# Tuning a minibinder against a DUF924-domain protein

The binder covers a mostly helical surface on a DUF924-domain-containing protein from Opisthokonta, where tryptophan, tyrosine and histidine rings lie among charged side chains.

Target sequence: MSSSAGKSYTQILDFWFSPKSSPDYLQQKPFWYGGPADDAYVRKNLEPSYIDAKNGRLDGWMDLANGEGALALILLLDQVPRNIFRGSPDAYATDARAVAVARHAVEKGWDRDLPGIQRRYLYSPFNHSESLQDQEMSVRLFTELGDPYHLRWARDFHDQIKRDGRFTHRDGILGRR

Starting binder, 67 residues: IFEDLVEEFSPKEKKLYKKFQKKLKKFVKKMYKKSGGKDKGVEAVVVERSPFMLDKFFFNIEQKRKQ

Structure prediction before any mutation:
């Protein structure tokens, strides 16, 4: 079985957001908050898919289904490592690639037709980036999204990068101090 | 980053916010104490969990306001 034999991009989206037919579709999920049992649940179900994504085997998802493939890939490259590698540099290892996928999807306009909560996840790579240019993109996209609460976080992250050039709270984990 | 929202809190809500801040400080102290001085990953975990804890706190405030 090849590395792509795990989950399809649709199965990734169904796991994270529930199927479109489900009554809890797009509703908040307990595992989004990242308690230890929730992180183990995410690891059990998604670590093989993360490994495929990390190794480039799912890069073809970037152009699938008018942005749904890109969103699934972003979840694997940006969000899943944060759930399953807390306290490790591995949590950030694929952040730059997640930004590239997100930028591609935004350039194609594929974000515009997604539900707001999915757009929030699509844009998260920008606010996780230590690039000021990416942080400026994040503030713009979260402004356009119309989610005032998450825009406050996006502005705070932008201000940290503008001020410090990096997220200093990561210095210990990344060996930068 | 939510100072303007906190300034608009009622006295009861400000009391809840102070209680939340104490809970957060206790969480931070526990994480560093359990690390035994090995804290290279602890700061990132503590800081990156703060948005989640604040999101839950503000969600609870909004639910109470609707009651």
């Amino acid at each position: 079985m090849s590395s792509s034999a795990g989950k399809s991009y649709t199965q990734i989206l169904d796991f994270w957001f529930s199927p479109k037919s489900s009554p809890d579709y797009l509703q908040q999920k307990p595992f989004w908050y990242g308690g230890p049992a929730d992180d183990a649940y995410v690891r059990k179900n998604l670590e093989p898919s993360y490994i495929d994504a990390k190794n480039g085997r799912l890069d073809g998802w970037m152009d699938l289904a008018n942005g749904e493939g890109a969103l699934a890939l972003i979840l694997l490259l940006d969000q899943v490592p944060r759930n399953i590698f807390r306290g490790s540099p591995d949590a950030y290892a694929t952040d730059a690639r997640a930004v590239a996928v997100a930028r591609h999807a935004v350039e194609k306009g594929w974000d515009r037709d997604l539900p707001g909560i999915q757009r929030r996840y699509l844009y998260s790579p920008f606010n996780h980036s230590e690039s000021l240019q990416d942080q400026e993109m994040s503030v713009r996209l979260f402004t356009e999204l119309g989610d005032p609460y998450h825009l406050r976080w996006a502005r705070d992250f932008h201000d940290q990068i503008k001020r410090d050039g990096r997220f200093t709270h990561r210095d210990g984990i990344l060996g930068r101090r | 980053i939510f100072e303007d929202l906190v300034e608009e809190f009622s006295p009861k809500e400000k009391k809840l916010y102070k209680k939340f801040q104490k809970k957060l400080k206790k969480f931070v102290k526990k994480m560093y104490k359990k690390s035994g001085g090995k804290d290279k990953g602890v700061e990132a975990v503590v800081v990156e969990r703060s948005p989640f804890m604040l999101d839950k706190f503000f969600f609870n405030i909004e639910q109470k306001r609707k009651q």

All structures and binding effects here are computed predictions, so don't read them as experimental findings.

The binder's third helix supplies most of the contacts, reaching the target's Tyr33, Tyr149, Trp153 and His169, while its N-terminus lies against the target's Arg152 and Trp153. Every change is made in the binder, and each design is compared with the template, meaning the best design so far.

## 1. Leu54 to Tyr

Leu54, in the third helix, rests against the target's Trp153. The prediction for Leu54 to Tyr is that binding goes up sharply. Tyrosine keeps the same partner, and its ring plausibly offers the tryptophan a broader surface. This becomes the template.

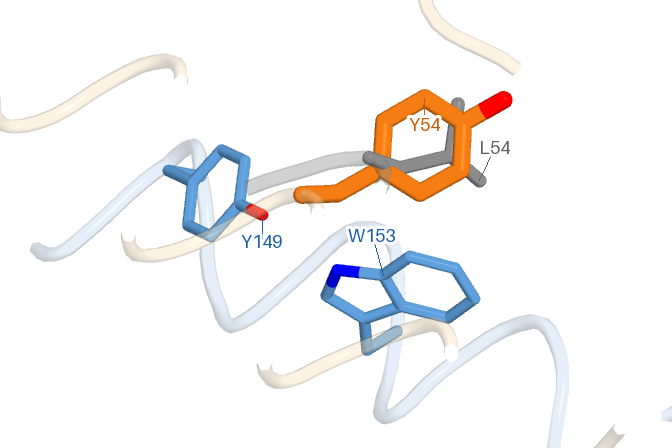
Leu54 to Tyr beside the target's Tyr149 and Trp153, with the old side chain gray, the new one orange and target residues blue. Here and below, any dashes link polar atoms that lie close in one sampled model; some don't hold up in repeat predictions, and the text doesn't count them.

## 2. Arg49 to Tyr

Arg49, in the same helix, hydrogen-bonds to the backbone of the target's Gly34 but sits near the like charge of its Arg86. Arg49 to Tyr is classed as strongly affinity-reducing in the prediction. No reliable bound arrangement emerges. The backbone bond may be worth more than relief from the repulsion.

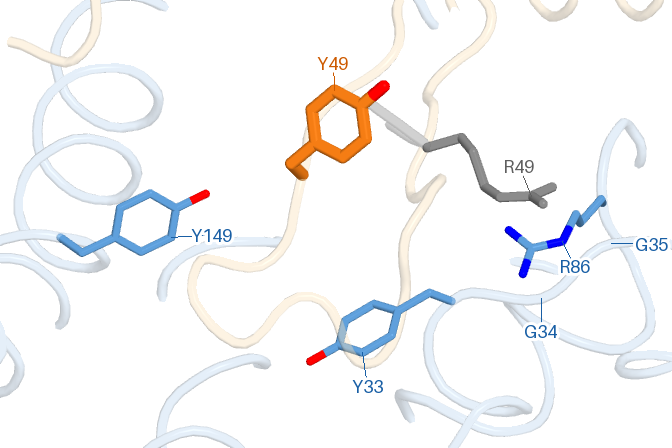
Arg49 to Tyr overlaid on the template's pose, with the target's Tyr33, Gly34 and Arg86.

## 3. Phe52 to Asp, Lys64 to Leu

Both are third-helix positions: Phe52 leans on the target's Tyr33, and Lys64 has no lasting contact. With these changes, the binder is predicted to rank far below the template. Its placement becomes uncertain. Losing an aromatic contact could hurt, but the two effects can't be separated.

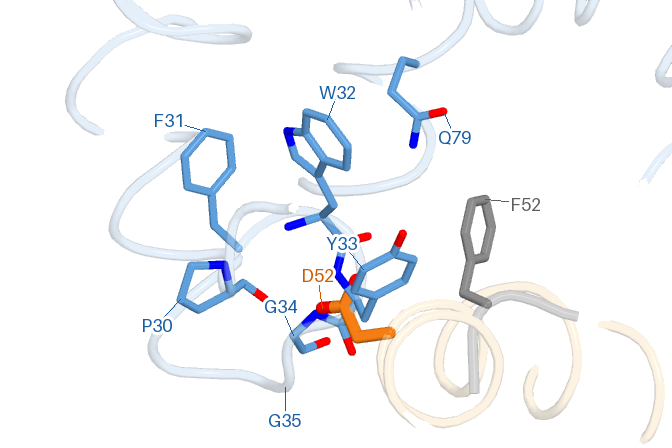
Phe52 to Asp overlaid on the template's pose, with the target's Trp32 and Tyr33.

## 4. Asp4 to Glu, Phe52 to Asp

Asp4, in the first helix, forms a salt bridge with the target's Arg152, and Phe52 touches its Tyr33. This variant is predicted to lose affinity. Glu4 and Asp52 keep those partners, though the binder's Ile1 stops packing against Arg152. Asp52 gains no salt bridge here, so it may pay for its charge without a return.

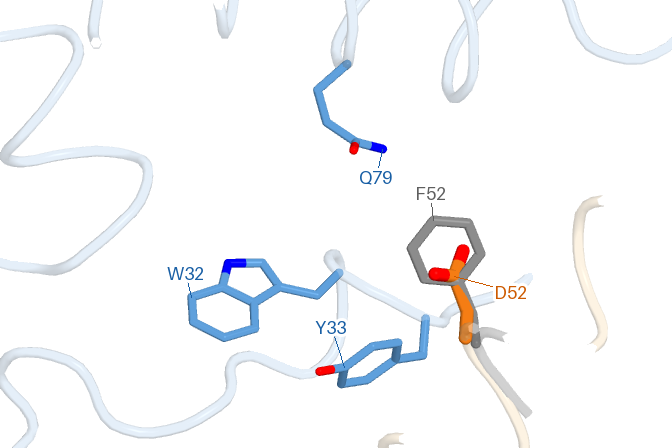
Phe52 to Asp near the target's Trp32, Tyr33 and Gln79.

## 5. Arg49 to Phe, Asp55 to Phe

Arg49 bonds to the target's Gly34 backbone. Asp55, in the third helix, packs and hydrogen-bonds with the target's Tyr33 and Tyr149. One would expect this variant to bind more weakly than the template. The binder shifts, with Phe49 against the target's Tyr33 and Arg86 and Phe55 against its Tyr149 and His150. The new packing apparently fails to repay the lost hydrogen bonds.

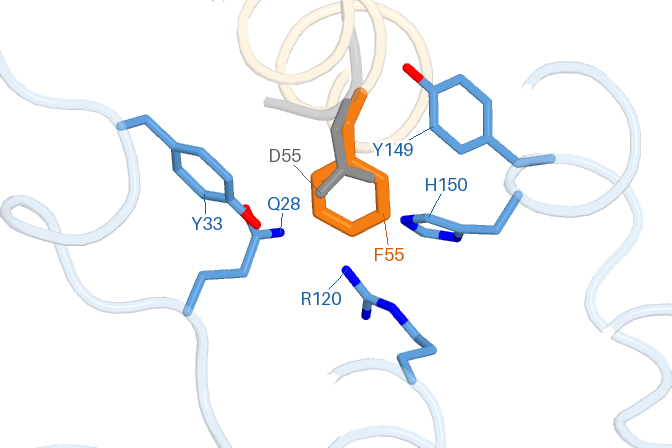
Asp55 to Phe among the target's Tyr33, Tyr149 and His150.

## 6. Asp55 to Tyr

This time only Asp55, with its bonds to the target's Tyr33 and Tyr149, is replaced. Relative to the template, Asp55 to Tyr is predicted to bind worse. The ring touches the target's Gln28, Tyr33 and His150 but makes neither hydrogen bond. The site seems to suit a compact polar group.

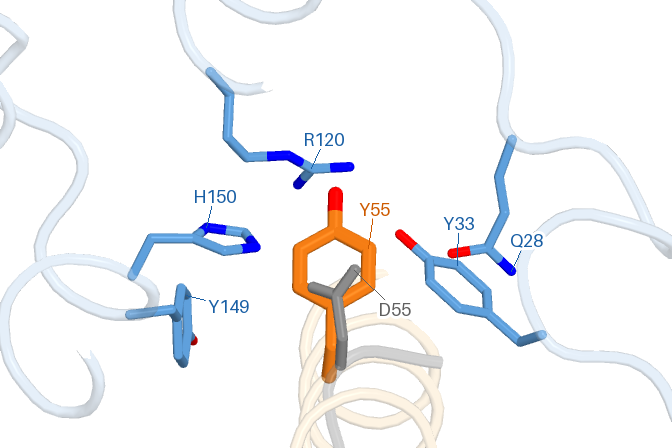
Asp55 to Tyr among the target's Gln28, Tyr33, Tyr149 and His150.

## 7. Phe2 to Met, Glu48 to Lys, Pro51 to Leu

Phe2, in the N-terminal loop, contacts the target's Tyr149, Arg152 and Trp153. In the third helix, Glu48 hydrogen-bonds to the target's Tyr92 and His169 and pairs with its Arg170, while Pro51 touches its Trp153. The computed call is that binding drops steeply. No dependable complex appears. Reversing a charge beside Arg170 is one suspect among three changes.

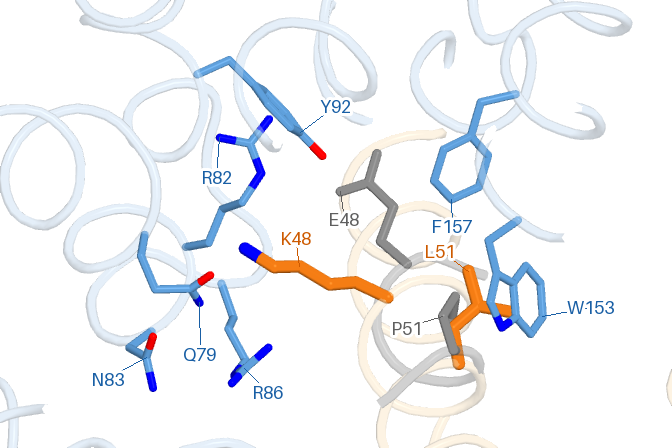
Pro51 to Leu and Glu48 to Lys overlaid on the template's pose, with the target's Arg86, Tyr92 and Trp153.

## 8. Ala44 to Asn, Pro51 to Arg, Tyr54 to Ile

Ala44, in the third helix, packs against the target's His169 and shares a backbone hydrogen bond with it. Pro51 and Tyr54 both touch the target's Trp153. The predicted class for this trio is affinity-enhancing.

Asn44 hydrogen-bonds to the target's Tyr92 and His169. Arg51 lies against its Trp153 and Phe157 and bonds to His169, and Ile54 contacts its Tyr149 and Trp153. Arginine suits aromatic surfaces, and replacing proline may steady the helix, but no single change can be credited. All three enter the template.

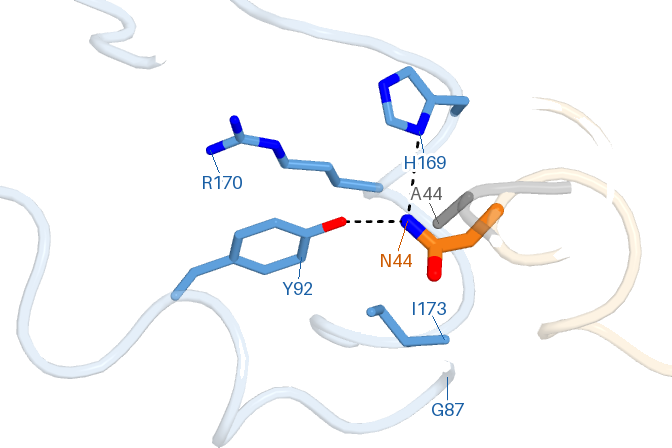
Ala44 to Asn near the target's Tyr92, His169 and Ile173.

## 9. Phe2 to Arg, Leu5 to Glu, Phe52 to Ile

Phe2 covers the target's Tyr149, Arg152 and Trp153, first-helix Leu5 meets its Pro148 and Tyr149, and Phe52 touches its Tyr33 and Arg86. With these changes, the binder likely ranks far below the template in predicted binding. It finds no convincing placement. Two charges replacing nonpolar contacts could be responsible, though Ile52 may contribute.

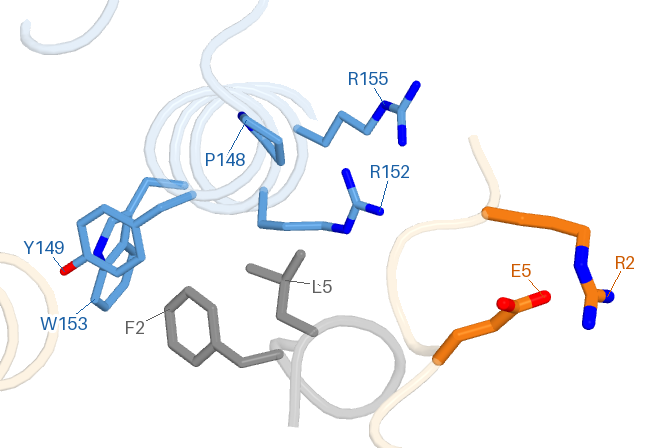
Phe2 to Arg and Leu5 to Glu overlaid on the template's pose, with the target's Pro148, Tyr149, Arg152 and Trp153.

## 10. Glu43 to Gln, Lys56 to Glu

In the third helix, Glu43 rests on the target's His169 and Lys56 on its Tyr33. The variant is predicted to lose much of its affinity. Its position on the target is unresolved. Both changes alter charge, but the old contacts don't explain so large a drop.

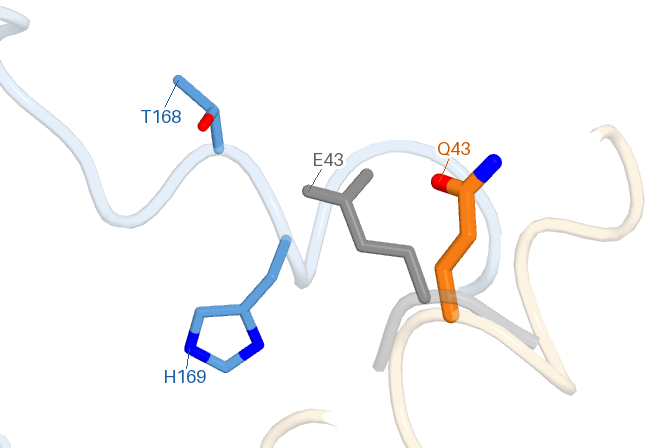
Glu43 to Gln overlaid on the template's pose, with the target's Thr168 and His169.

## 11. Ile1 to Asp, Phe2 to Val, Phe52 to Leu

Ile1 touches the target's Trp153 and Asp156, Phe2 its Tyr149, Arg152 and Trp153, and Phe52 its Tyr33 and Arg86. One would expect much weaker binding than the template's. No trustworthy pose results. Placing an acid near the target's Asp156 and removing two rings are all plausible costs.

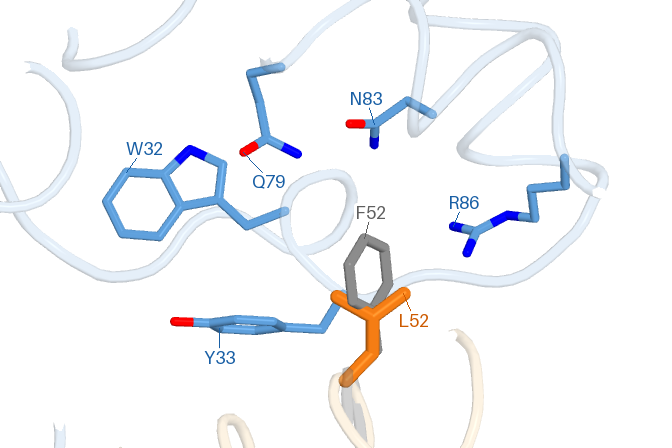
Phe52 to Leu overlaid on the template's pose, with the target's Trp32, Tyr33 and Arg86.

## 12. Ile1 to Met

Ile1 sits at the tip of the chain against the target's Trp153 and Asp156. Relative to the template, Ile1 to Met is predicted to bind far worse. The binder has no well-defined placement, and the contacts offer little explanation for so mild a swap doing this.

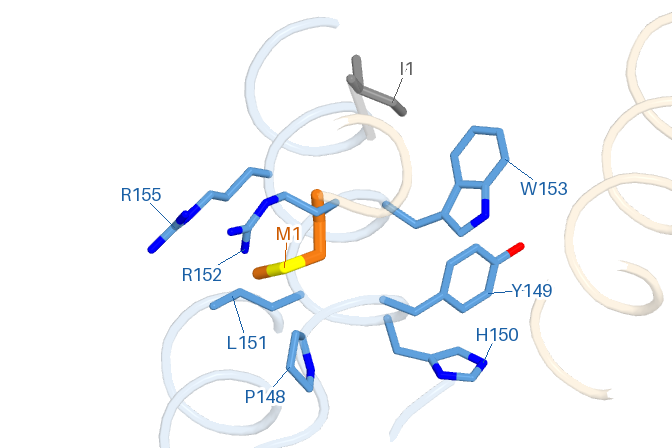
Ile1 to Met overlaid on the template's pose, with the target's Tyr149, Arg152 and Trp153.

## 13. Ile54 to Tyr

Ile54 packs against the target's Tyr149 and Trp153. The call for Ile54 to Tyr is that predicted binding falls sharply. The complex is no longer modelled with confidence, although tyrosine helped in design 1. Perhaps Arg51, now also on Trp153, leaves too little room for a ring.

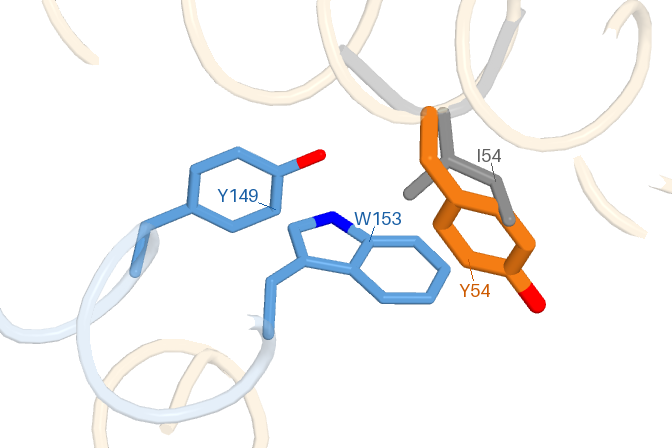
Ile54 to Tyr overlaid on the template's pose, with the target's Tyr149 and Trp153.

## 14. Asn44 to Ala

Asn44 hydrogen-bonds to the target's Tyr92 and His169 and touches its Ile173. Asn44 to Ala is classed as affinity-neutral in the prediction. Alanine restores the backbone bond and packing with His169, which seems an even trade. The gain in design 8 therefore probably comes from positions 51 and 54. The template keeps Asn44.

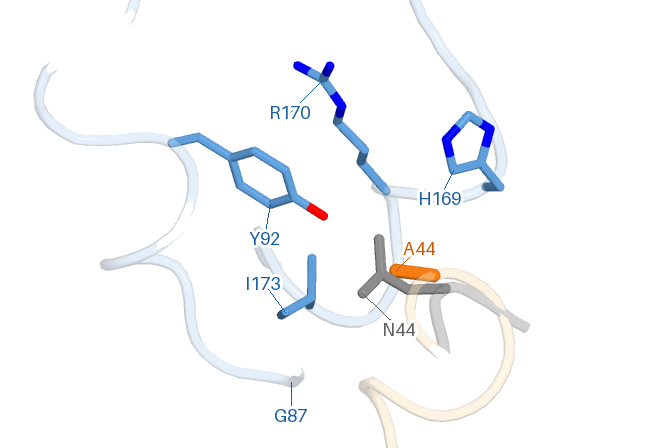
Asn44 to Ala near the target's Tyr92, His169 and Ile173.

## 15. Asn44 to Ala, Phe52 to Asp

Asn44 bonds to the target's Tyr92 and His169, and Phe52 lies against its Tyr33 and Arg86. With both changes, the binder is predicted to rank above the template.

Ala44 contacts the target's His169 and Ile173, while Asp52 still touches its Tyr33 and forms a salt bridge with its Arg86. The binder's Asp55 also gains a hydrogen bond to the target's Trp153. Since Ala44 alone was neutral, Asp52 is the likely source of the gain. It belonged to losing designs on the earlier template, where this bridge was not seen. Both changes are carried forward.

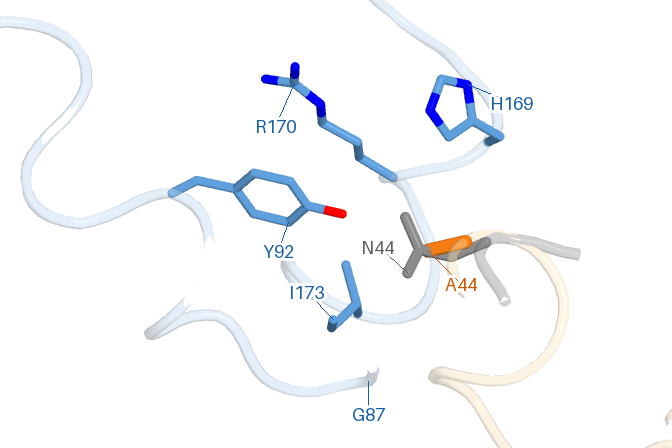
Asn44 to Ala shown with the target's Tyr92, His169, Arg170 and Ile173.

## 16. Ile1 to Met

Ile1 still touches the target's Trp153 and Asp156. This variant is expected to keep about the template's affinity. Methionine holds both contacts, though the binder's Glu48 loses its hydrogen bond to the target's His169. The contrast with design 12 suggests that the current interface is more tolerant. Ile1 stays.

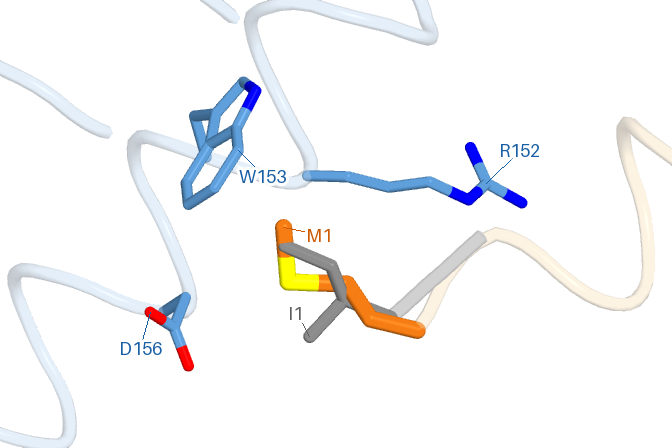
Ile1 to Met beside the target's Arg152, Trp153 and Asp156.

## What this target wants from a binder

Design 15 is the best overall, with a confidently modelled interface and far better predicted binding than the start. Its net changes are Pro51 to Arg, Phe52 to Asp and Leu54 to Ile.

Final binder: IFEDLVEEFSPKEKKLYKKFQKKLKKFVKKMYKKSGGKDKGVEAVVVERSRDMIDKFFFNIEQKRKQ

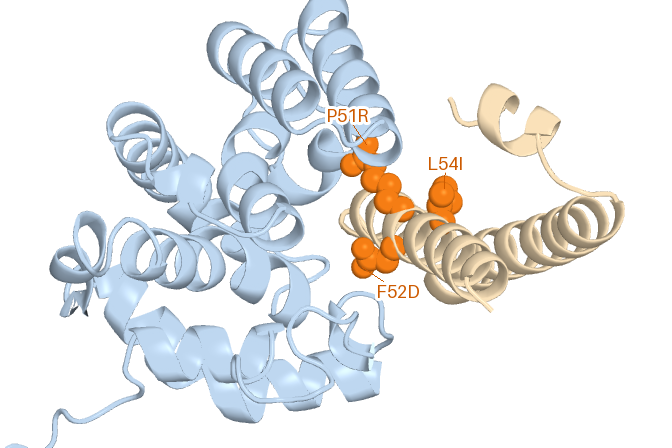
The final complex, with the target pale blue, the binder pale orange and side chains that differ from the start as orange spheres.

The predictions favor covering the target's Trp153 and its neighbors with nonpolar residues at binder positions 1, 2 and 54, together with Arg51. In that setting, position 54 does better with isoleucine than tyrosine.

Around this patch, they favor acidic binder residues with specific partners: Asp4 for the target's Arg152, Glu48 for its Tyr92 and His169, Asp52 for its Arg86, and Asp55 for its Tyr149 and Trp153. The binder's Arg49 holds the target's Gly34 backbone and pairs with its Asp39, while position 44 accepts alanine or asparagine.

The predictions argue against aromatic rings at binder positions 49 and 55. Replacing Phe2, or reversing the charge at 48 or 56, also looks risky, though these were tried only in combinations. Recheck any change when the template moves on, since Tyr54, Asp52 and Met1 each fare differently in different backgrounds.